The target is a bacterial N-acetyltransferase domain-containing protein.

Target sequence: MMIEVVNVTFEGENEQHIRSIRERVFINEQATSPEIEFDGLDNVAMHSLILCNGKPVGTGRILTDGHIGRIAILSDFRGQGLGAKIVLSLVQEAENKGYPRVYLGAQKHAIDFYVKLGFMPFGDEFLSAGIVHLSMEKTLR

Starting antibody Fv, numbered sequentially along each chain: VH: QVQLVQSGAEVKKPGASVKVSCKAFGYNFKSYNYHWVRQAPGQGLEWVGWIYAQIGFAKYAQKFQGRVTMTRDTSISTAYMELSRLRSDDTAVYYCARMIKRGSDRGLDVWGQGTMVTVSS VL: DIQMTQSPSSVSASVGDRVTIACRASQDIKFQLNWYQQRPGKAPQLLIYAADILQSGVPSRFSGSGSGTDFTLTINSLQPEDFATYYCQQSYDVLWTFGGGTKLEIK

All structures and binding effects here are computed, not measured.

Heavy-chain N33W/R106L with light-chain K30Y replaces residues that hydrogen-bond to the backbones of target P121 and E137 and lie against target M120 and R141. The variant is predicted to bind far less strongly, so the starting design remains the parent sequence. No reliable binding geometry emerges, and the loss cannot be assigned to any one replacement.

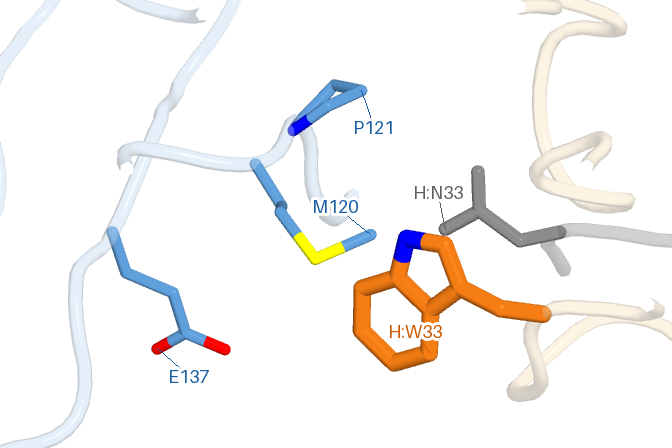
Heavy-chain N33W beside target M120, P121 and E137, with the old side chain gray, the new one orange and target residues blue. In every panel, a dashed line is a polar contact in that particular model; the text counts only contacts that most of the models share.

Heavy-chain S104I replaces a CDR-H3 serine resting on target T139. The computed call: better, and the variant becomes the parent sequence. Isoleucine also reaches target P100, R101 and R141, probably burying nonpolar surface that serine leaves exposed. Elsewhere, heavy-chain K101 gains a salt bridge to target E137, and light-chain V94 meets target M120.

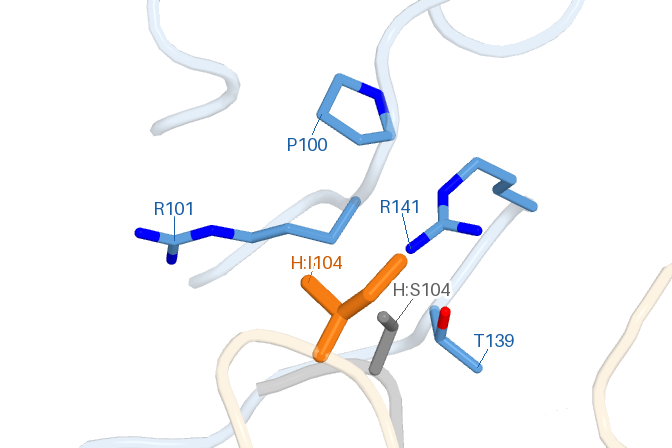
Heavy-chain S104I with target P100, R101, T139 and R141.

Heavy-chain D105K reverses the charge of an aspartate paired with target R141. Swapping it in is expected to leave a much weaker binder, and aspartate stays. Lysine finds no stable partner, heavy-chain I104 loses target R141, and the bridge from heavy-chain K101 to target E137 opens. Repulsion from the target arginine plausibly displaces the loop.

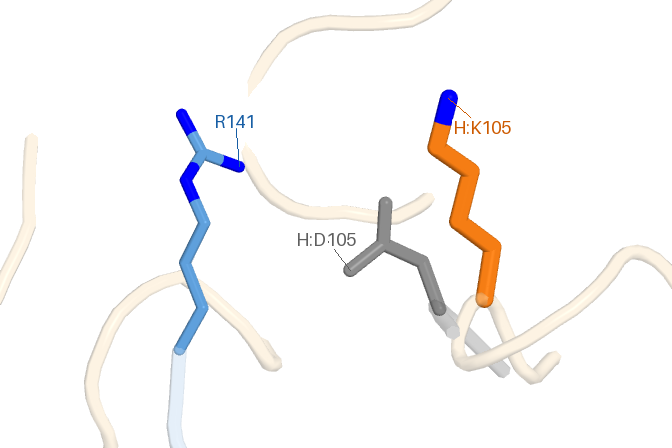
Heavy-chain D105K with target R141.

Heavy-chain Q54N shortens a CDR-H2 amide that hydrogen-bonds to target D124 and the backbone of target G123. The variant is predicted to bind less strongly and is set aside. Asparagine keeps only the bond to target D124, suggesting that glutamine's reach matters. CDR-H3 also loses its salt bridges to target E137 and its contact with target P100.

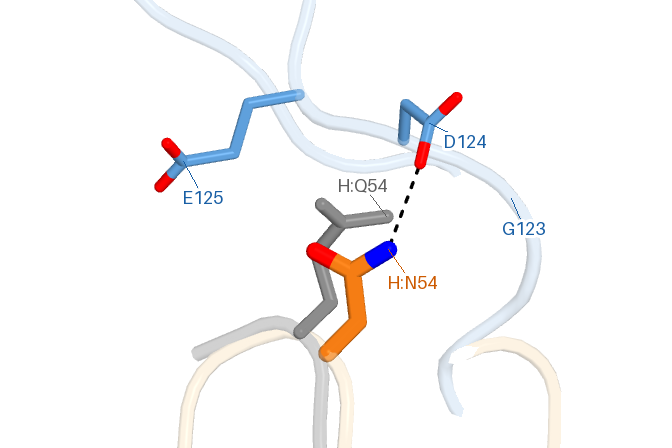
Heavy-chain Q54N with target G123, D124 and E125.

Light-chain K30Q neutralizes a CDR-L1 lysine that pairs with target E95 and lies along target R141. The computed call: far worse, so lysine stays. The variant cannot be placed reliably on the target. Because glutamine remains long and polar, the missing charge is a likely cause.

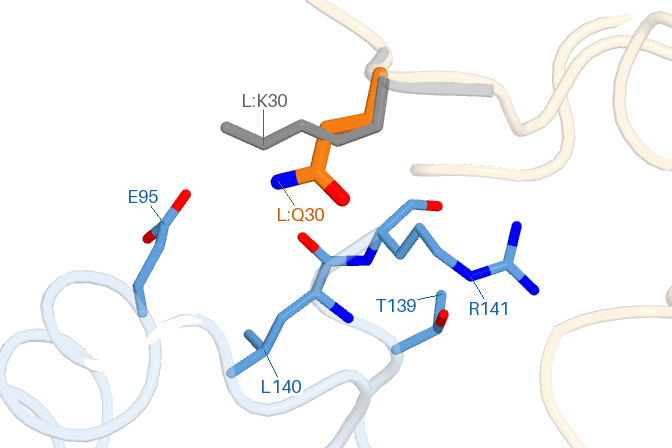
Light-chain K30Q, overlaid on the parent's pose, with target E95, T139, L140 and R141.

Heavy-chain K101I/D105Y comes with light-chain Q32E. The original lysine contacts target F122 and E137, the aspartate pairs with target R141, and the glutamine touches target T139 and bonds to the backbone of target R141. These replacements are expected to leave a much weaker binder and are dropped. No dependable complex is modelled. Removing salt bridges may contribute, but the individual effects cannot be separated.

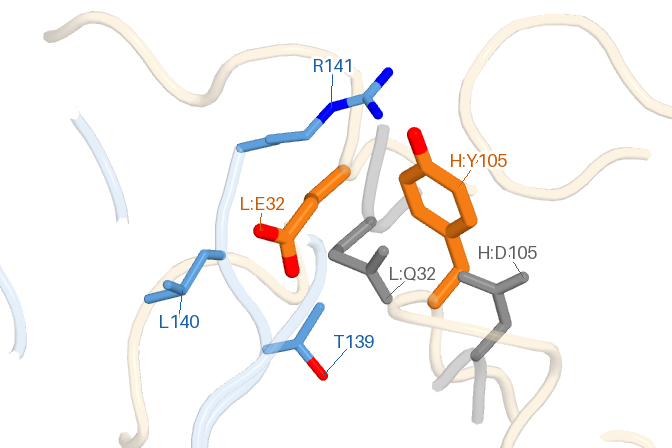
Light-chain Q32E and heavy-chain D105Y with target T139, L140 and R141.

Heavy-chain K101T alone replaces the lysine that rests on target F122 and pairs with target E137. The variant is predicted to bind about as strongly, and the parent sequence stands. Threonine only grazes target E137, while heavy-chain R106 gains a hydrogen bond to that residue's backbone, perhaps compensating. Light-chain K30 also loses its bridge to target E95, so neither lysine's ion pair appears indispensable in itself.

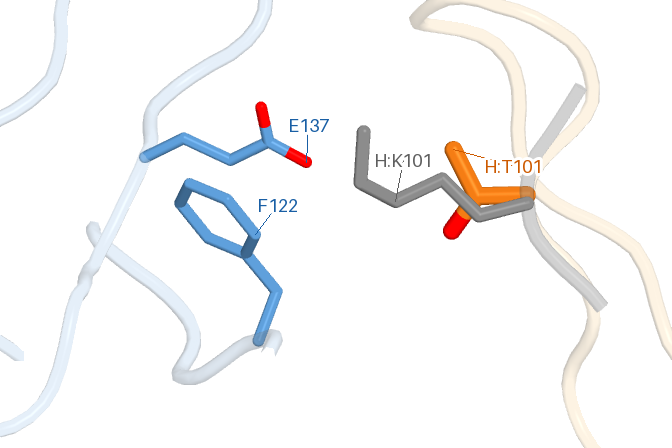
Heavy-chain K101T with target F122 and E137.

Heavy-chain I104L moves the branch of the side chain covering target P100, R101, T139 and R141. The computed call: worse, and isoleucine stays. Leucine bonds through its backbone to target T139 but leaves target R141. Heavy-chain K101 loses its bridge to target E137, and light-chain V94 leaves target M120. Branching may therefore influence how this loop sits.

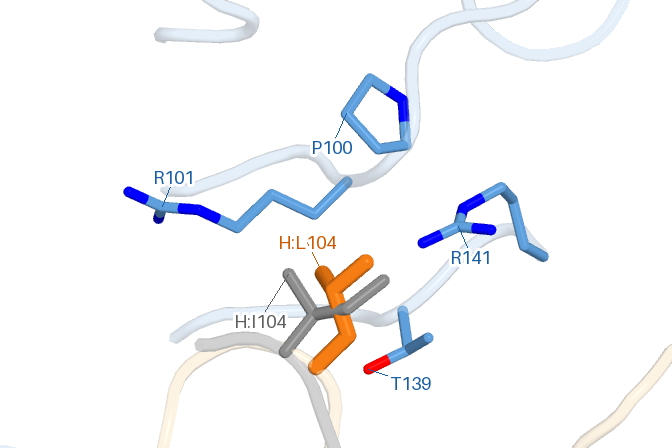
Heavy-chain I104L with target P100, R101, T139 and R141.

Light-chain K30E puts an acid in place of the lysine contacting target E95 and R141. Swapping it in is expected to weaken binding greatly, and it is not kept. Its contacts cannot be assigned with confidence. Repulsion from target E95 is possible, although the similar result with glutamine suggests that losing lysine is enough.

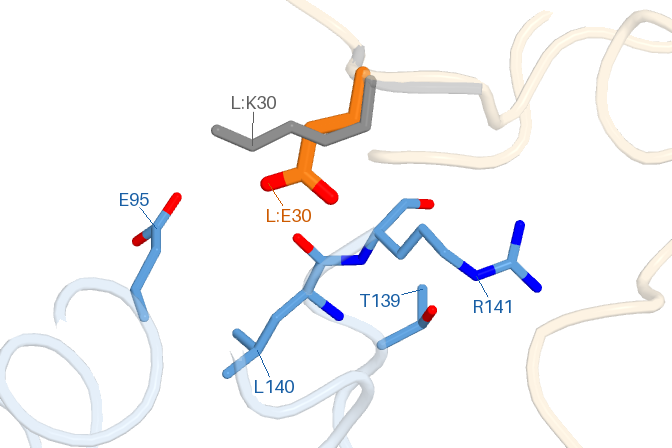
Light-chain K30E, overlaid on the parent's pose, with target E95, T139, L140 and R141.

Heavy-chain R106F/L108M comes with light-chain W96F. The arginine lies on target M120 and pairs with target E137, the leucine has no lasting target contact, and the tryptophan brushes target M120. The variant is predicted to bind more strongly and becomes the parent sequence. Heavy-chain F106 only skims target M120, E137 and T139, and the other new residues make no persistent contact. Heavy-chain Q54 gains packing against target D124 and a bond to the backbone of target E125. These contacts do not clearly explain the gain, which belongs to the set as a whole.

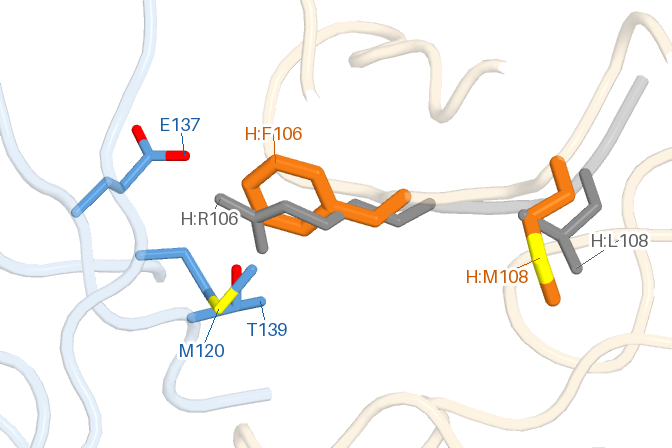
Heavy-chain R106F/L108M with target M120, E137 and T139.

Heavy-chain I55Y/K59W comes with light-chain K30F. The isoleucine touches target I111, E125 and L134, while the lysines pair with target D112 and E95 and rest on target V115 and R141, respectively. The computed call: far worse, and the parent sequence stands. No trustworthy pose results. Aromatic bulk and lost charges could both contribute.

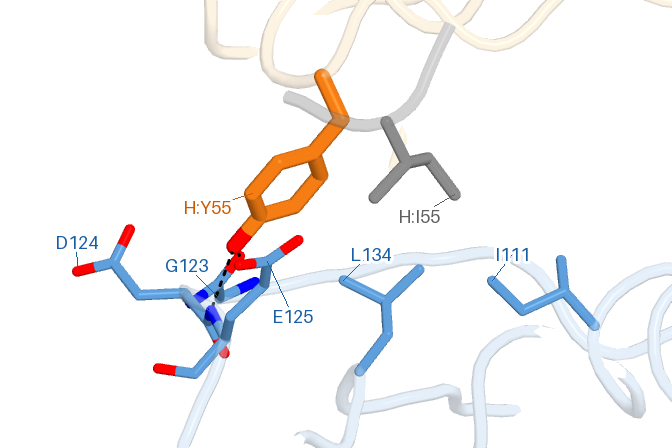
Heavy-chain I55Y with target I111, G123, D124, E125 and L134.

Light-chain F31M replaces a ring lying against target R141. Swapping it in is expected to leave an about equally good binder, and phenylalanine is retained. Methionine makes the same contact, suggesting that nonpolar surface suffices here without aromaticity.

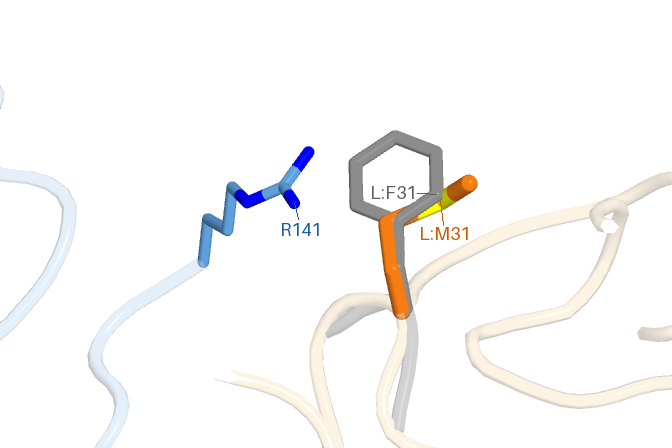
Light-chain F31M with target R141.

Heavy-chain K101Y puts a ring where lysine touches target F122 and pairs with target E137. The variant is predicted to bind far less strongly and is dropped. Tyrosine settles against target M120 and E137. Backbone hydrogen bonds form to target E137 and R141, but heavy-chain S31 and Q54 lose their bonds to target D124 and E125, respectively. Since threonine was tolerated in an earlier parent, bulk that shifts the interface is a likelier cause than lost charge.

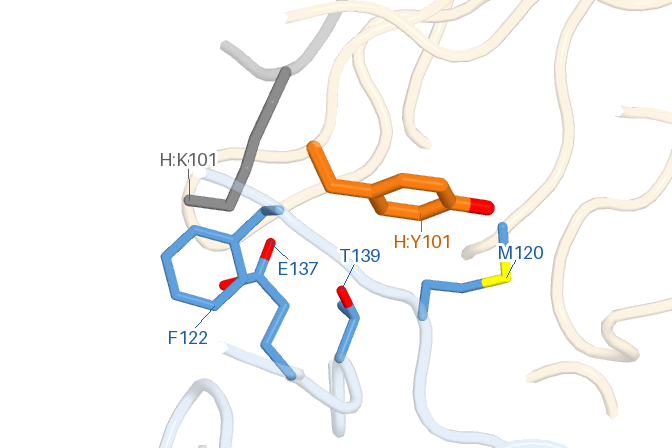
Heavy-chain K101Y with target M120, F122, E137 and T139.

Heavy-chain G107T adds a side chain at a CDR-H3 position with no lasting target contact. The computed call: better, and the variant becomes the parent sequence. Threonine also stays clear of the target. However, heavy-chain N33 and Y52 gain bonds to the backbones of target P121 and F122, and heavy-chain I55 trades target I111 and E125 for K108. The effect seems indirect, perhaps through a stiffer loop.

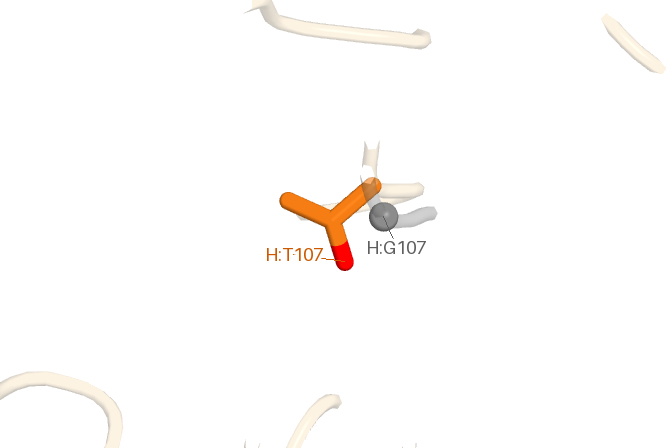
Heavy-chain G107T, with no target residue near enough to be drawn.

Heavy-chain I104L returns in this parent sequence, where isoleucine covers target P100, R101 and T139 and bonds through its backbone to the last. The replacement is expected to leave binding about unchanged and is not adopted. Leucine keeps that bond and shifts its packing from target T139 to R141. Its earlier penalty apparently depends on the surrounding residues.

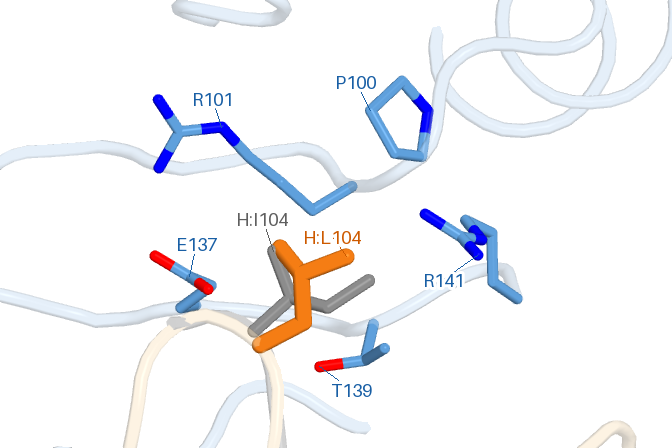
Heavy-chain I104L with target P100, R101, E137, T139 and R141.

Heavy-chain Q54L/I104L/F106Y alters that same isoleucine, the glutamine contacting target D124 and E125, and the phenylalanine now resting on target M120 and F122. The variant is predicted to bind less strongly and is set aside. Heavy-chain L104 behaves as it does alone, and heavy-chain Y106 leaves target F122 and hydrogen-bonds to target E137. Heavy-chain L54 touches target D124 without bonding, and the bonds to the backbones of target P121 and F122 disappear. Because I104L alone is neutral here, the other replacements or their combination probably account for the loss.

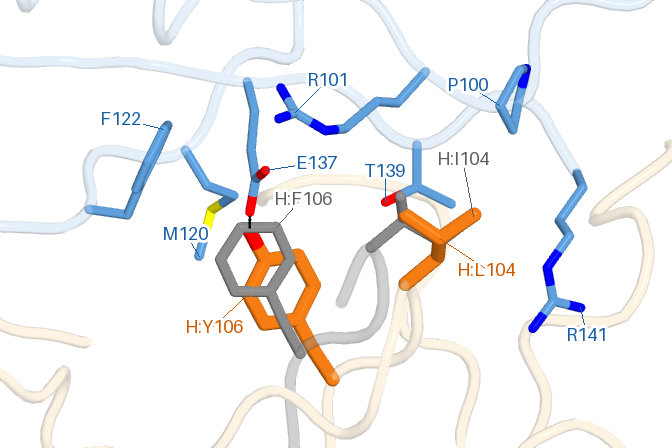
Heavy-chain I104L/F106Y with target P100, R101, M120, F122, E137, T139 and R141.

The best design carries heavy-chain S104I/R106F/G107T/L108M and light-chain W96F. It has a confidently modelled interface and is predicted to bind far more strongly than the starting design.

Final sequence: VH: QVQLVQSGAEVKKPGASVKVSCKAFGYNFKSYNYHWVRQAPGQGLEWVGWIYAQIGFAKYAQKFQGRVTMTRDTSISTAYMELSRLRSDDTAVYYCARMIKRGIDFTMDVWGQGTMVTVSS VL: DIQMTQSPSSVSASVGDRVTIACRASQDIKFQLNWYQQRPGKAPQLLIYAADILQSGVPSRFSGSGSGTDFTLTINSLQPEDFATYYCQQSYDVLFTFGGGTKLEIK

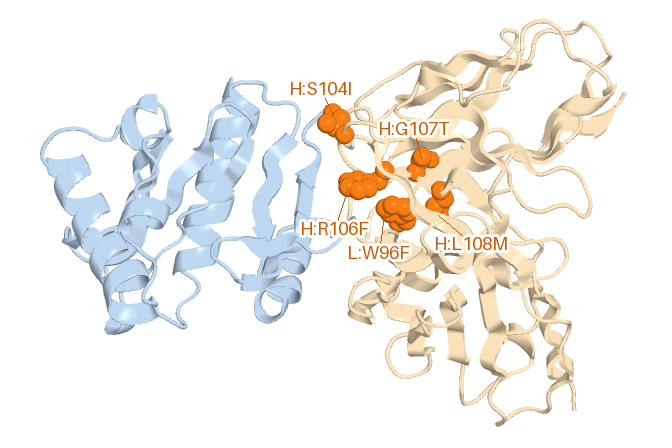
The final complex, with the target pale blue, the binder pale orange and side chains that differ from the start as orange spheres.

The predictions favor a nonpolar center with polar partners around it. Heavy-chain W50, Y52, M99 and F106 and light-chain V94 and F96 cover the target's M120 to F122 stretch, whose backbone bonds to heavy-chain N33 and Y52. Heavy-chain F57 lies on target I111 and V115, while heavy-chain K59 pairs with target D112. None of these binder positions is tested singly.

Single replacements favor a branched hydrophobic residue at heavy-chain 104 against target P100, R101 and T139, with isoleucine the safer choice. They also favor glutamine over asparagine at heavy-chain 54, threonine over glycine at heavy-chain 107, and lysine at light-chain 30 near target E95. Aspartate is preferred to lysine at heavy-chain 105, although its bridge to target R141 is not among the final contacts. Light-chain 31 accepts phenylalanine or methionine, and heavy-chain 101 accepts lysine or threonine. The predictions argue most strongly against removing light-chain K30, placing a positive charge at heavy-chain 105, or putting a bulky ring at heavy-chain 101.